# Side-chain substitutions in a minibinder against a PemK family protein

The starting design was a 64-residue minibinder modelled against a bacterial PemK family protein. All structures and binding outcomes described here were predicted by computation, and none was measured.

Target sequence: MISEGQIVLFKFPQTDKKEGKLCPALLLRELPGKFNDWLICMISSNIDQQIPVLDELVTPDASDFIQSGLKAPSIIRASRLAFVDGNVLVGTLGQINTERLYKIKQKLSKWILGA

Starting binder sequence: MTLFDVLMQRYDAGRDFAKKNYPGWEIVQMILTLKPDSPYDFLDVIVKNKKGEIKVERLTFKRN

Co-folded model of the target and the binder:
């Protein structure tokens, strides 16, 4: 069973690379309806890509870093969302805390609604 | 209108587009890209047929 705030692995199709790779992602919300789809944020260890108004940096000194299962400083890219079939999710790495999940949702809401 | 209402509009538009324009194809993923200096969001709809052919179609949404 998977839930919001978990960090999972999925195989991302590689339109700009030769082979698919397992990528970490944050589960934001299960979508209603009959398709078992999830809204996710992609996660990158390339911290130079951060867009601070949207993206959320997770560093080793964060209280939820160890529980998140991330192995290096990472960005949760709220600027790069995906709608994916829950059946293609491979496994659970860990979970961020509720305060961080709320912060990400607030940044998204502010950005999308024009605030 | 809420964050979720906006996201569902994008999601529904992508699914409806694929159903209309690629009947019988599987939606592999849809990728929503938010750009810092643009009033537009982009939804890339990735579809695959039974032969394994892949198509990517981009929908553009104005953020209000």
């Amino acid at each position: 069973m998977i839930s919001e705030g978990q960090i999972v692995l999925f195989k991302f199709p590689q339109t700009d690379k030769k082979e698919g790779k397992l990528c970490p992602a944050l589960l934001l919300r299960e979508l209603p309806g009959k398709f078992n789809d999830w809204l996710i944020c992609m996660i990158s260890s390339n911290i130079d890509q951060q867009i601070p108004v949207l993206d959320e940096l997770v560093t080793p000194d964060a209280s939820d870093f160890i529980q998140s299962g991330l192995k290096a400083p990472s960005i949760i890219r709220a600027s790069r969302l995906a709608f994916v079939d829950g059946n293609v999710l491979v496994g659970t790495l860990g979970q961020i805390n509720t305060e961080r999940l709320y912060k990400i949702k607030q940044k998204l809401s502010k950005w999308i609604l024009g605030a | 209108m809420t964050l979720f209402d906006v996201l569902m509009q994008r999601y529904d538009a992508g699914r409806d587009f694929a159903k209309k324009n690629y009947p019988g194809w599987e939606i592999v993923q849809m990728i929503l890209t938010l750009k810092p200096d643009s009033p537009y969001d982009f939804l890339d709809v990735i579809v695959k047929n039974k032969k394994g052919e892949i198509k990517v179609e981009r929908l553009t949404f104005k953020r209000n």

The binder lay against the target mainly through its first helix and first strand. On the helix, L3, V6 and L7 gathered around target I112, F4 and M8 rested against target P32, and Y11 and R15 made polar contacts with target D37. On the strand, M30 and L32 formed backbone hydrogen bonds with target F83 and L81. Two binder loop residues, L34 and R63, met target W111.

## Round 1: K to G at position 35

For K to G at position 35, predicted binding to the target was steady. This loop lysine had only grazed target W111, and glycine did the same. Binder I54 picked up a contact with target T15. The lysine side chain seemed to contribute little, and the starting design remained the current lead.

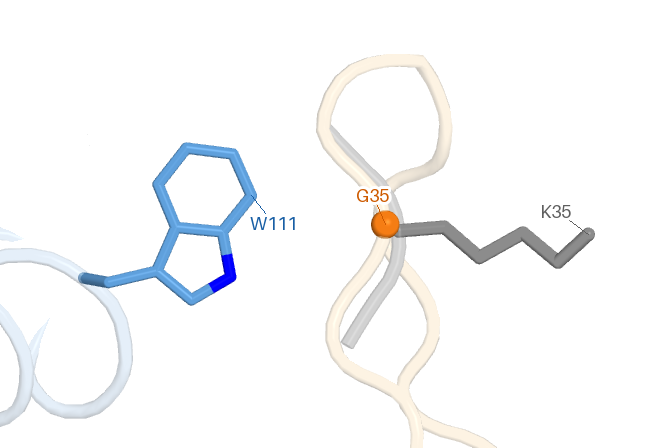
K to G at position 35 beside target W111, with the old side chain in gray, the new residue in orange and the target in blue. Each close-up shows one of several predicted models, with close polar atoms joined by dashes; the text follows the consensus of the predictions, so the two can differ.

## Round 2: L to H at position 34

With L to H at position 34, interaction with the target was predicted to be disfavoured. The loop leucine had touched target L54, S79 and W111 and made a backbone hydrogen bond with S79. Histidine left L54 and S79, lying against target W111 and I112 and hydrogen bonding to the W111 backbone. Binder F4 and I31 also lost contacts. A polar ring probably suited this largely hydrophobic site poorly, and leucine stayed.

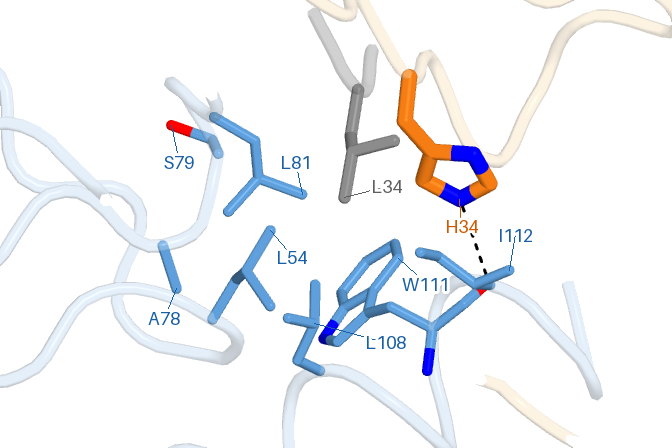
L to H at position 34, with target L54, S79, W111 and I112.

## Round 3: K to E at position 19

Carrying K to E at position 19, the binder formed a predicted interaction that roughly matched that of the current lead. The lysine, on the first helix, had no consistent target partner, and glutamate only brushed target F35. Charge appeared to matter little at this edge of the interface, and the substitution was not kept.

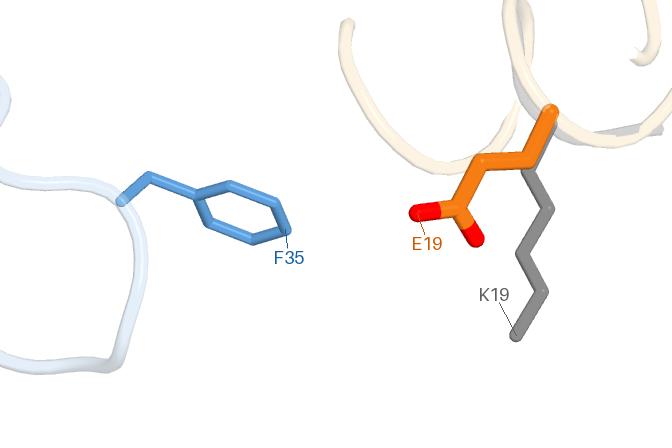
K to E at position 19, near target F35.

## Round 4: L to F at position 32

With L to F at position 32, the modelled complex appeared less stable than the current lead. Both residues lay against target L81 and kept the strand's backbone hydrogen bond to it. Elsewhere, binder L34 gained target I112, but binder F4 lost target L31 and binder Q29 lost target V84. The bulkier ring may have shifted how the binder sat. Leucine was retained.

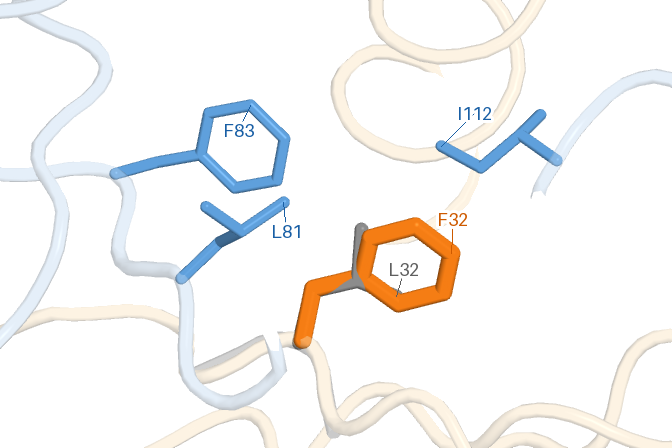
L to F at position 32, with target L81, F83 and I112.

## Round 5: M to Y at position 30

For M to Y at position 30, predicted binding was much lower. Tyrosine preserved both the packing and the backbone hydrogen bond between this strand position and target F83. However, binder R15 lost its salt bridge to target D37, and binder Y11 no longer packed against that aspartate. New contacts with target L39 and R80 did not compensate. A rigid ring in place of flexible methionine may have disturbed the neighbouring helix, and the substitution was dropped.

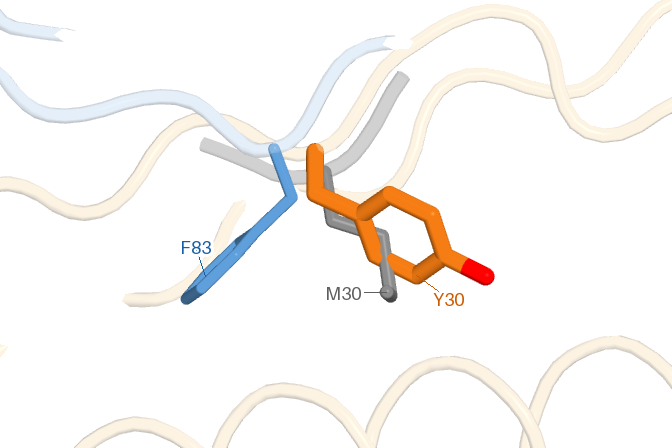
M to Y at position 30, beside target F83.

## Round 6: L to M at position 34

With L to M at position 34, interaction with the target was predicted to be favoured. Methionine kept leucine's contacts with target L54, S79 and W111, including the S79 backbone hydrogen bond, and also reached target L81, L108 and I112. Binder D41 gained a hydrogen bond to target W111, while binder R63 lost touch with target I112. The longer, unbranched chain probably fitted this hydrophobic site more fully. This variant became the current lead.

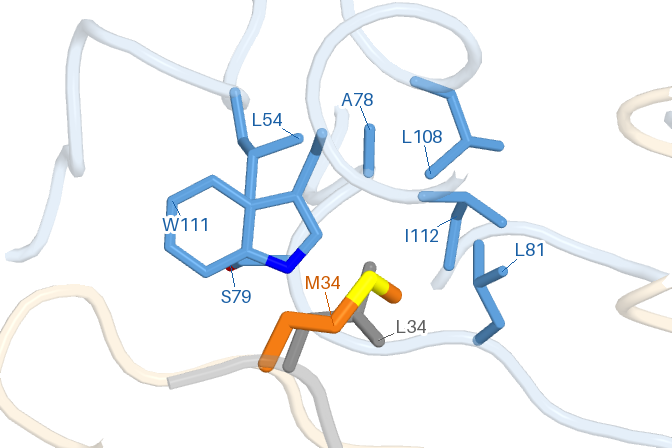
L to M at position 34, among target L54, S79, L81, L108, W111 and I112.

## Round 7: I to Y at position 54

Carrying I to Y at position 54, the binder was predicted to hold the target about as well as the current lead did. The isoleucine, on the third strand, had skimmed target T15, and tyrosine found no lasting contact. So marginal a contact was apparently dispensable. Isoleucine stayed.

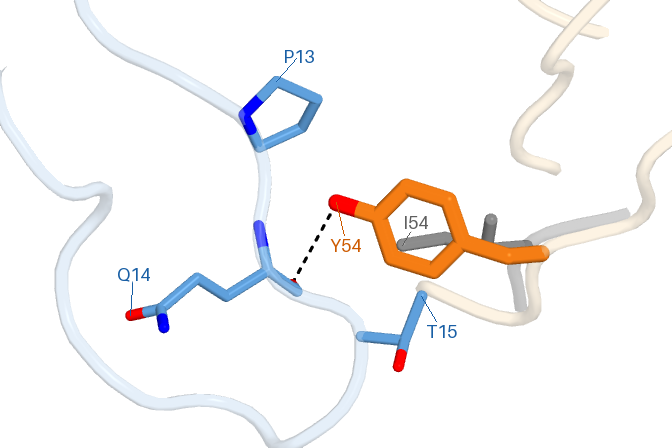
I to Y at position 54, with target P13, Q14 and T15.

## Round 8: R to Q at position 63

With R to Q at position 63, the modelled complex appeared far less stable than the current lead. Glutamine, like arginine, rested on target W111 from the binder's C-terminal loop. However, binder D41 lost its hydrogen bond to that tryptophan, binder M34 lost target L54, and binder F4 lost target L31. Arginine's long, positively charged side chain pairs well with aromatic rings and may have organised this corner. It was retained.

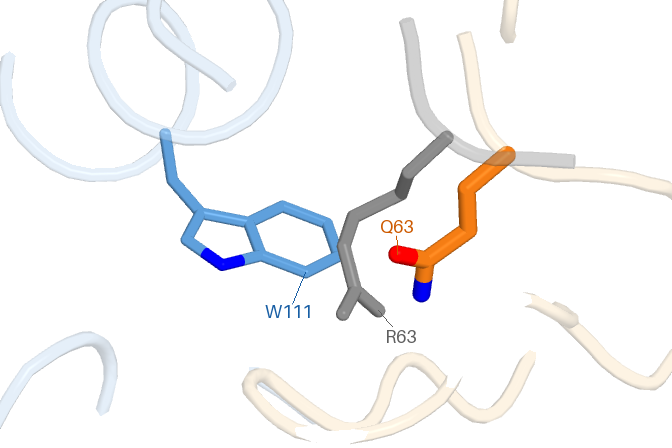
R to Q at position 63, beside target W111.

## Round 9: M to R at position 34

For M to R at position 34, computed binding was much lower. Arginine touched target W111 and I112 and hydrogen bonded to their backbones, but gave up target L54, L81, L108 and S79, including the S79 backbone bond. Binder F4, I31 and P36 also lost contacts. As with histidine, new hydrogen bonds seemed a poor exchange for a seat in the hydrophobic site. Methionine stayed.

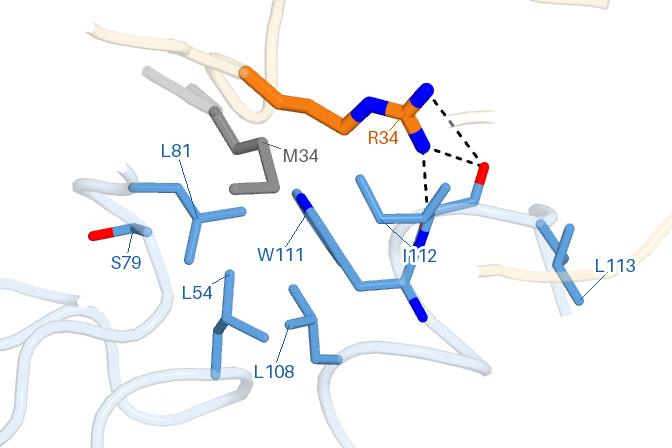
M to R at position 34, with target L54, S79, L81, L108, W111 and I112.

## Round 10: L to A at position 3

With L to A at position 3, interaction with the target was predicted to be favoured. Leucine had met L108, S109 and I112 on a target helix. Alanine kept the latter two and exchanged L108 for target L113. Binder T33 gained a hydrogen bond to target R80, while binder M34 lost target I112. A small, helix-friendly residue may have let the two helices settle together more comfortably. This variant, carrying A3 and M34, became the current lead.

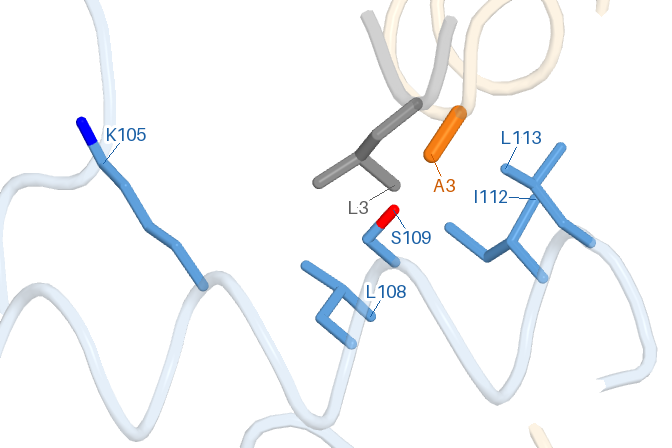
L to A at position 3, with target L108, S109, I112 and L113.

## Round 11: M to L at position 8

Carrying M to L at position 8, the binder formed a predicted interaction on a par with that of the current lead. The helix methionine had touched target L31 and P32, whereas leucine reached only P32. Binder M34 regained target I112, and binder T33 lost its bond to target R80. Either hydrophobic side chain seemed adequate, and methionine was kept.

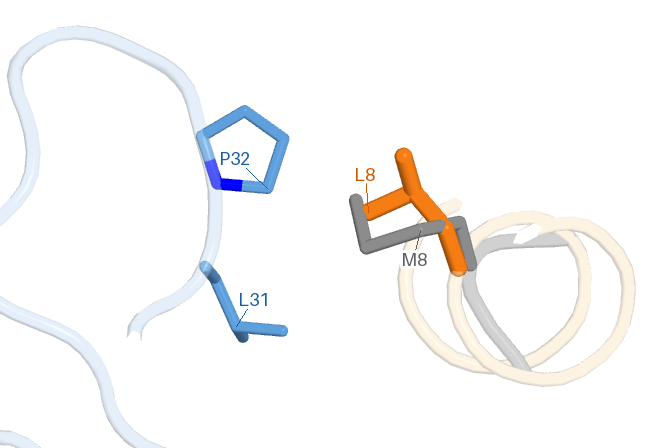
M to L at position 8, beside target L31 and P32.

## Round 12: L to V at position 43

With L to V at position 43, the modelled complex appeared less stable than the current lead. Leucine had extended from the second strand to target F83, while valine made no consistent target contact. Being one carbon shorter, valine probably could not reach the ring and left it less well covered. Leucine stayed.

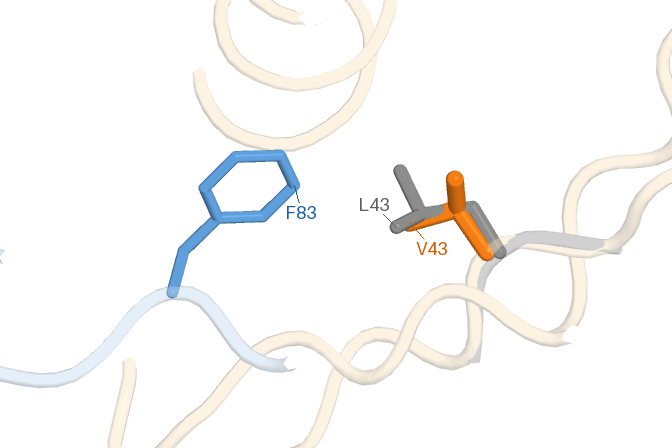
L to V at position 43, with target F83.

## Round 13: Y to R at position 11

For Y to R at position 11, predicted binding was about level. Arginine maintained the helix's packing against target L31 and F83 and replaced tyrosine's hydrogen bond to target D37 with a salt bridge. Binder Q29 lost target P13, and binder P36 lost target W111. Both side chains offer a nonpolar stretch ending in a hydrogen bond donor, which may explain the tie. Tyrosine was retained.

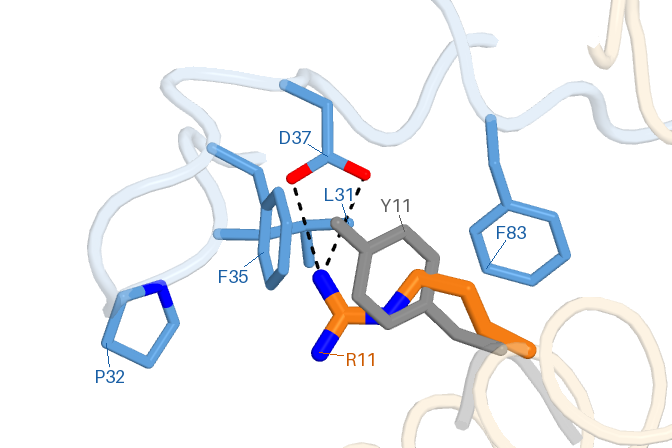
Y to R at position 11, with target L31, D37 and F83.

## Round 14: I to T at position 31

With I to T at position 31, interaction with the target was predicted to be essentially unaffected. The strand isoleucine had contacted target F12, M42 and R80, and threonine kept only M42. The lost contacts did not account for the even result, though threonine shares the beta-branched shape that suits a strand. The current lead was unchanged.

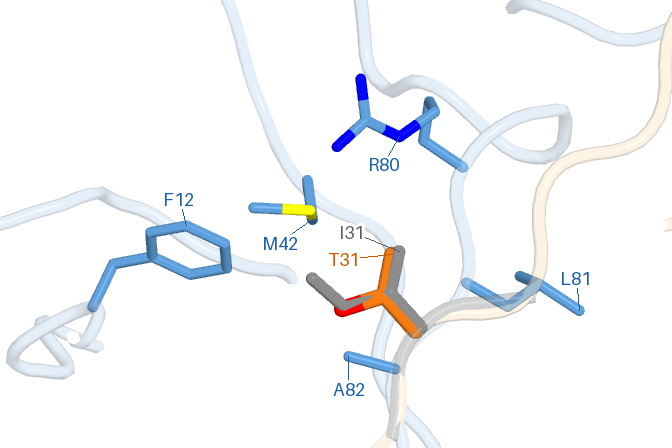
I to T at position 31, with target F12, M42 and R80.

## Round 15: F to D at position 4

Carrying F to D at position 4, the binder formed a predicted interaction far weaker than that of the current lead. The helix phenylalanine had spread across target R29, L31 and P32. Aspartate held none of them, even the oppositely charged arginine, and binder T33 lost its bond to target R80. This patch seemed to need a broad nonpolar surface. Phenylalanine stayed.

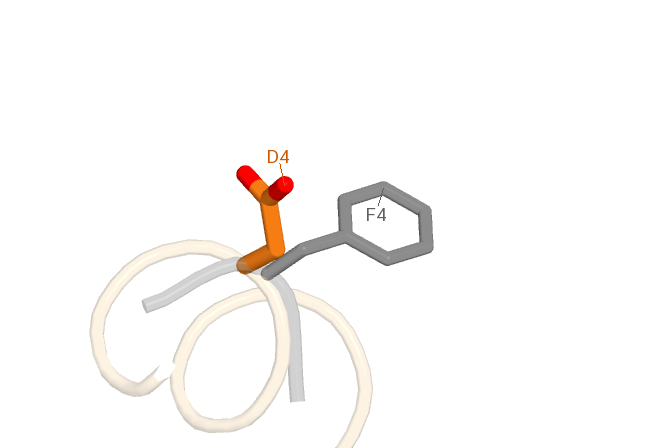
F to D at position 4, with the previous binder superimposed on the new pose.

## Round 16: I to V at position 31

With I to V at position 31, the modelled complex appeared about as stable as the current lead. Valine kept target M42 and R80 but lost target F12. Binder T33 lost its bond to target R80, and binder M34 lost target W111. As with threonine, a smaller beta-branched residue seemed sufficient, but it was not carried forward.

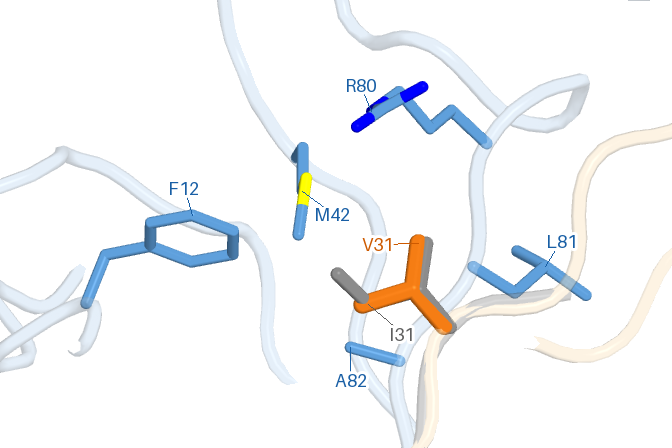
I to V at position 31, with target F12, M42 and R80.

## Round 17: Q to M at position 29

For Q to M at position 29, predicted binding was higher. Glutamine, on the first strand, had touched target P13 and V84. Methionine kept both and added target F10 and F12. Replacing a polar amide with a flexible, sulfur-containing chain of similar length probably suited these aromatic neighbours. M29 joined A3 and M34 in the current lead.

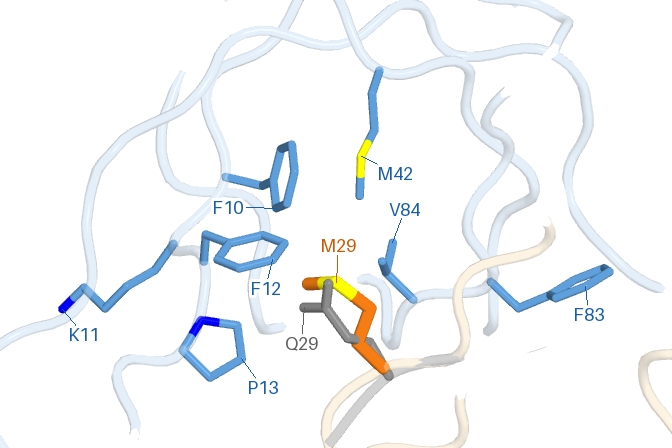
Q to M at position 29, among target F10, F12, P13 and V84.

## Round 18: I to V at position 31

With I to V at position 31, now alongside binder M29, interaction with the target was predicted to be largely unaffected. Valine again kept target M42 and R80 and lost target F12, suggesting that isoleucine's extra carbon mattered little in either background. Isoleucine was kept.

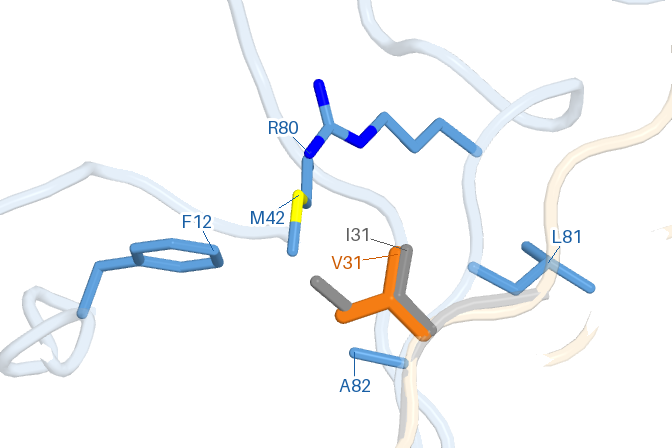
I to V at position 31, with target F12, M42, R80, L81 and A82.

## The final design

The best design overall came from round 17 and carried L to A at position 3, Q to M at position 29 and L to M at position 34. Its predicted binding was far better than that of the starting design, and its interface was modelled with confidence.

Final binder sequence: MTAFDVLMQRYDAGRDFAKKNYPGWEIVMMILTMKPDSPYDFLDVIVKNKKGEIKVERLTFKRN

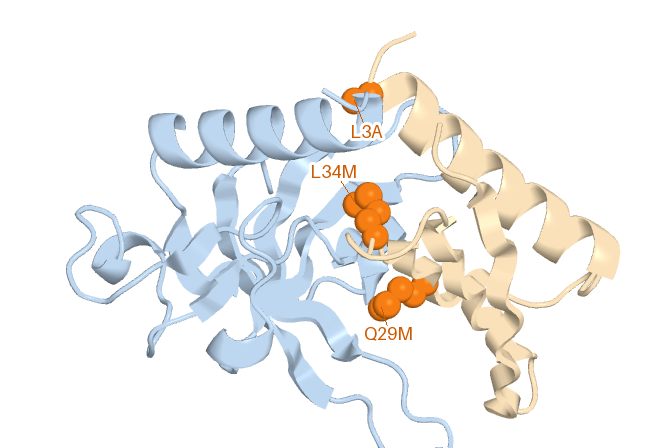
The whole final complex, with the target in pale blue, the binder in pale orange and the side chains that differ from the start as orange spheres.

## What this target wants from a binder

The predictions favoured a largely hydrophobic interface built around backbone hydrogen bonds from binder positions 30, 32 and 34 to target F83, L81 and S79. Flexible, nonpolar methionine was preferred at position 29, facing target F10 and F12, and at position 34, facing target L81 and L108. Leucine at 43 supplied the reach to target F83, and arginine at 63 was strongly preferred to glutamine beside target W111.

On the binder helix, the predictions favoured a small residue at position 3 and a large nonpolar ring at 4. Position 11 accepted tyrosine or arginine as a partner for target D37. Binder positions 8, 19, 31, 35 and 54 tolerated the substitutions tried.

The changes to avoid, according to the models, were polar or charged residues at binder position 34, aspartate at 4, a shorter chain at 43, and aromatic bulk at 30 or 32, where local contacts survived while others across the interface were lost.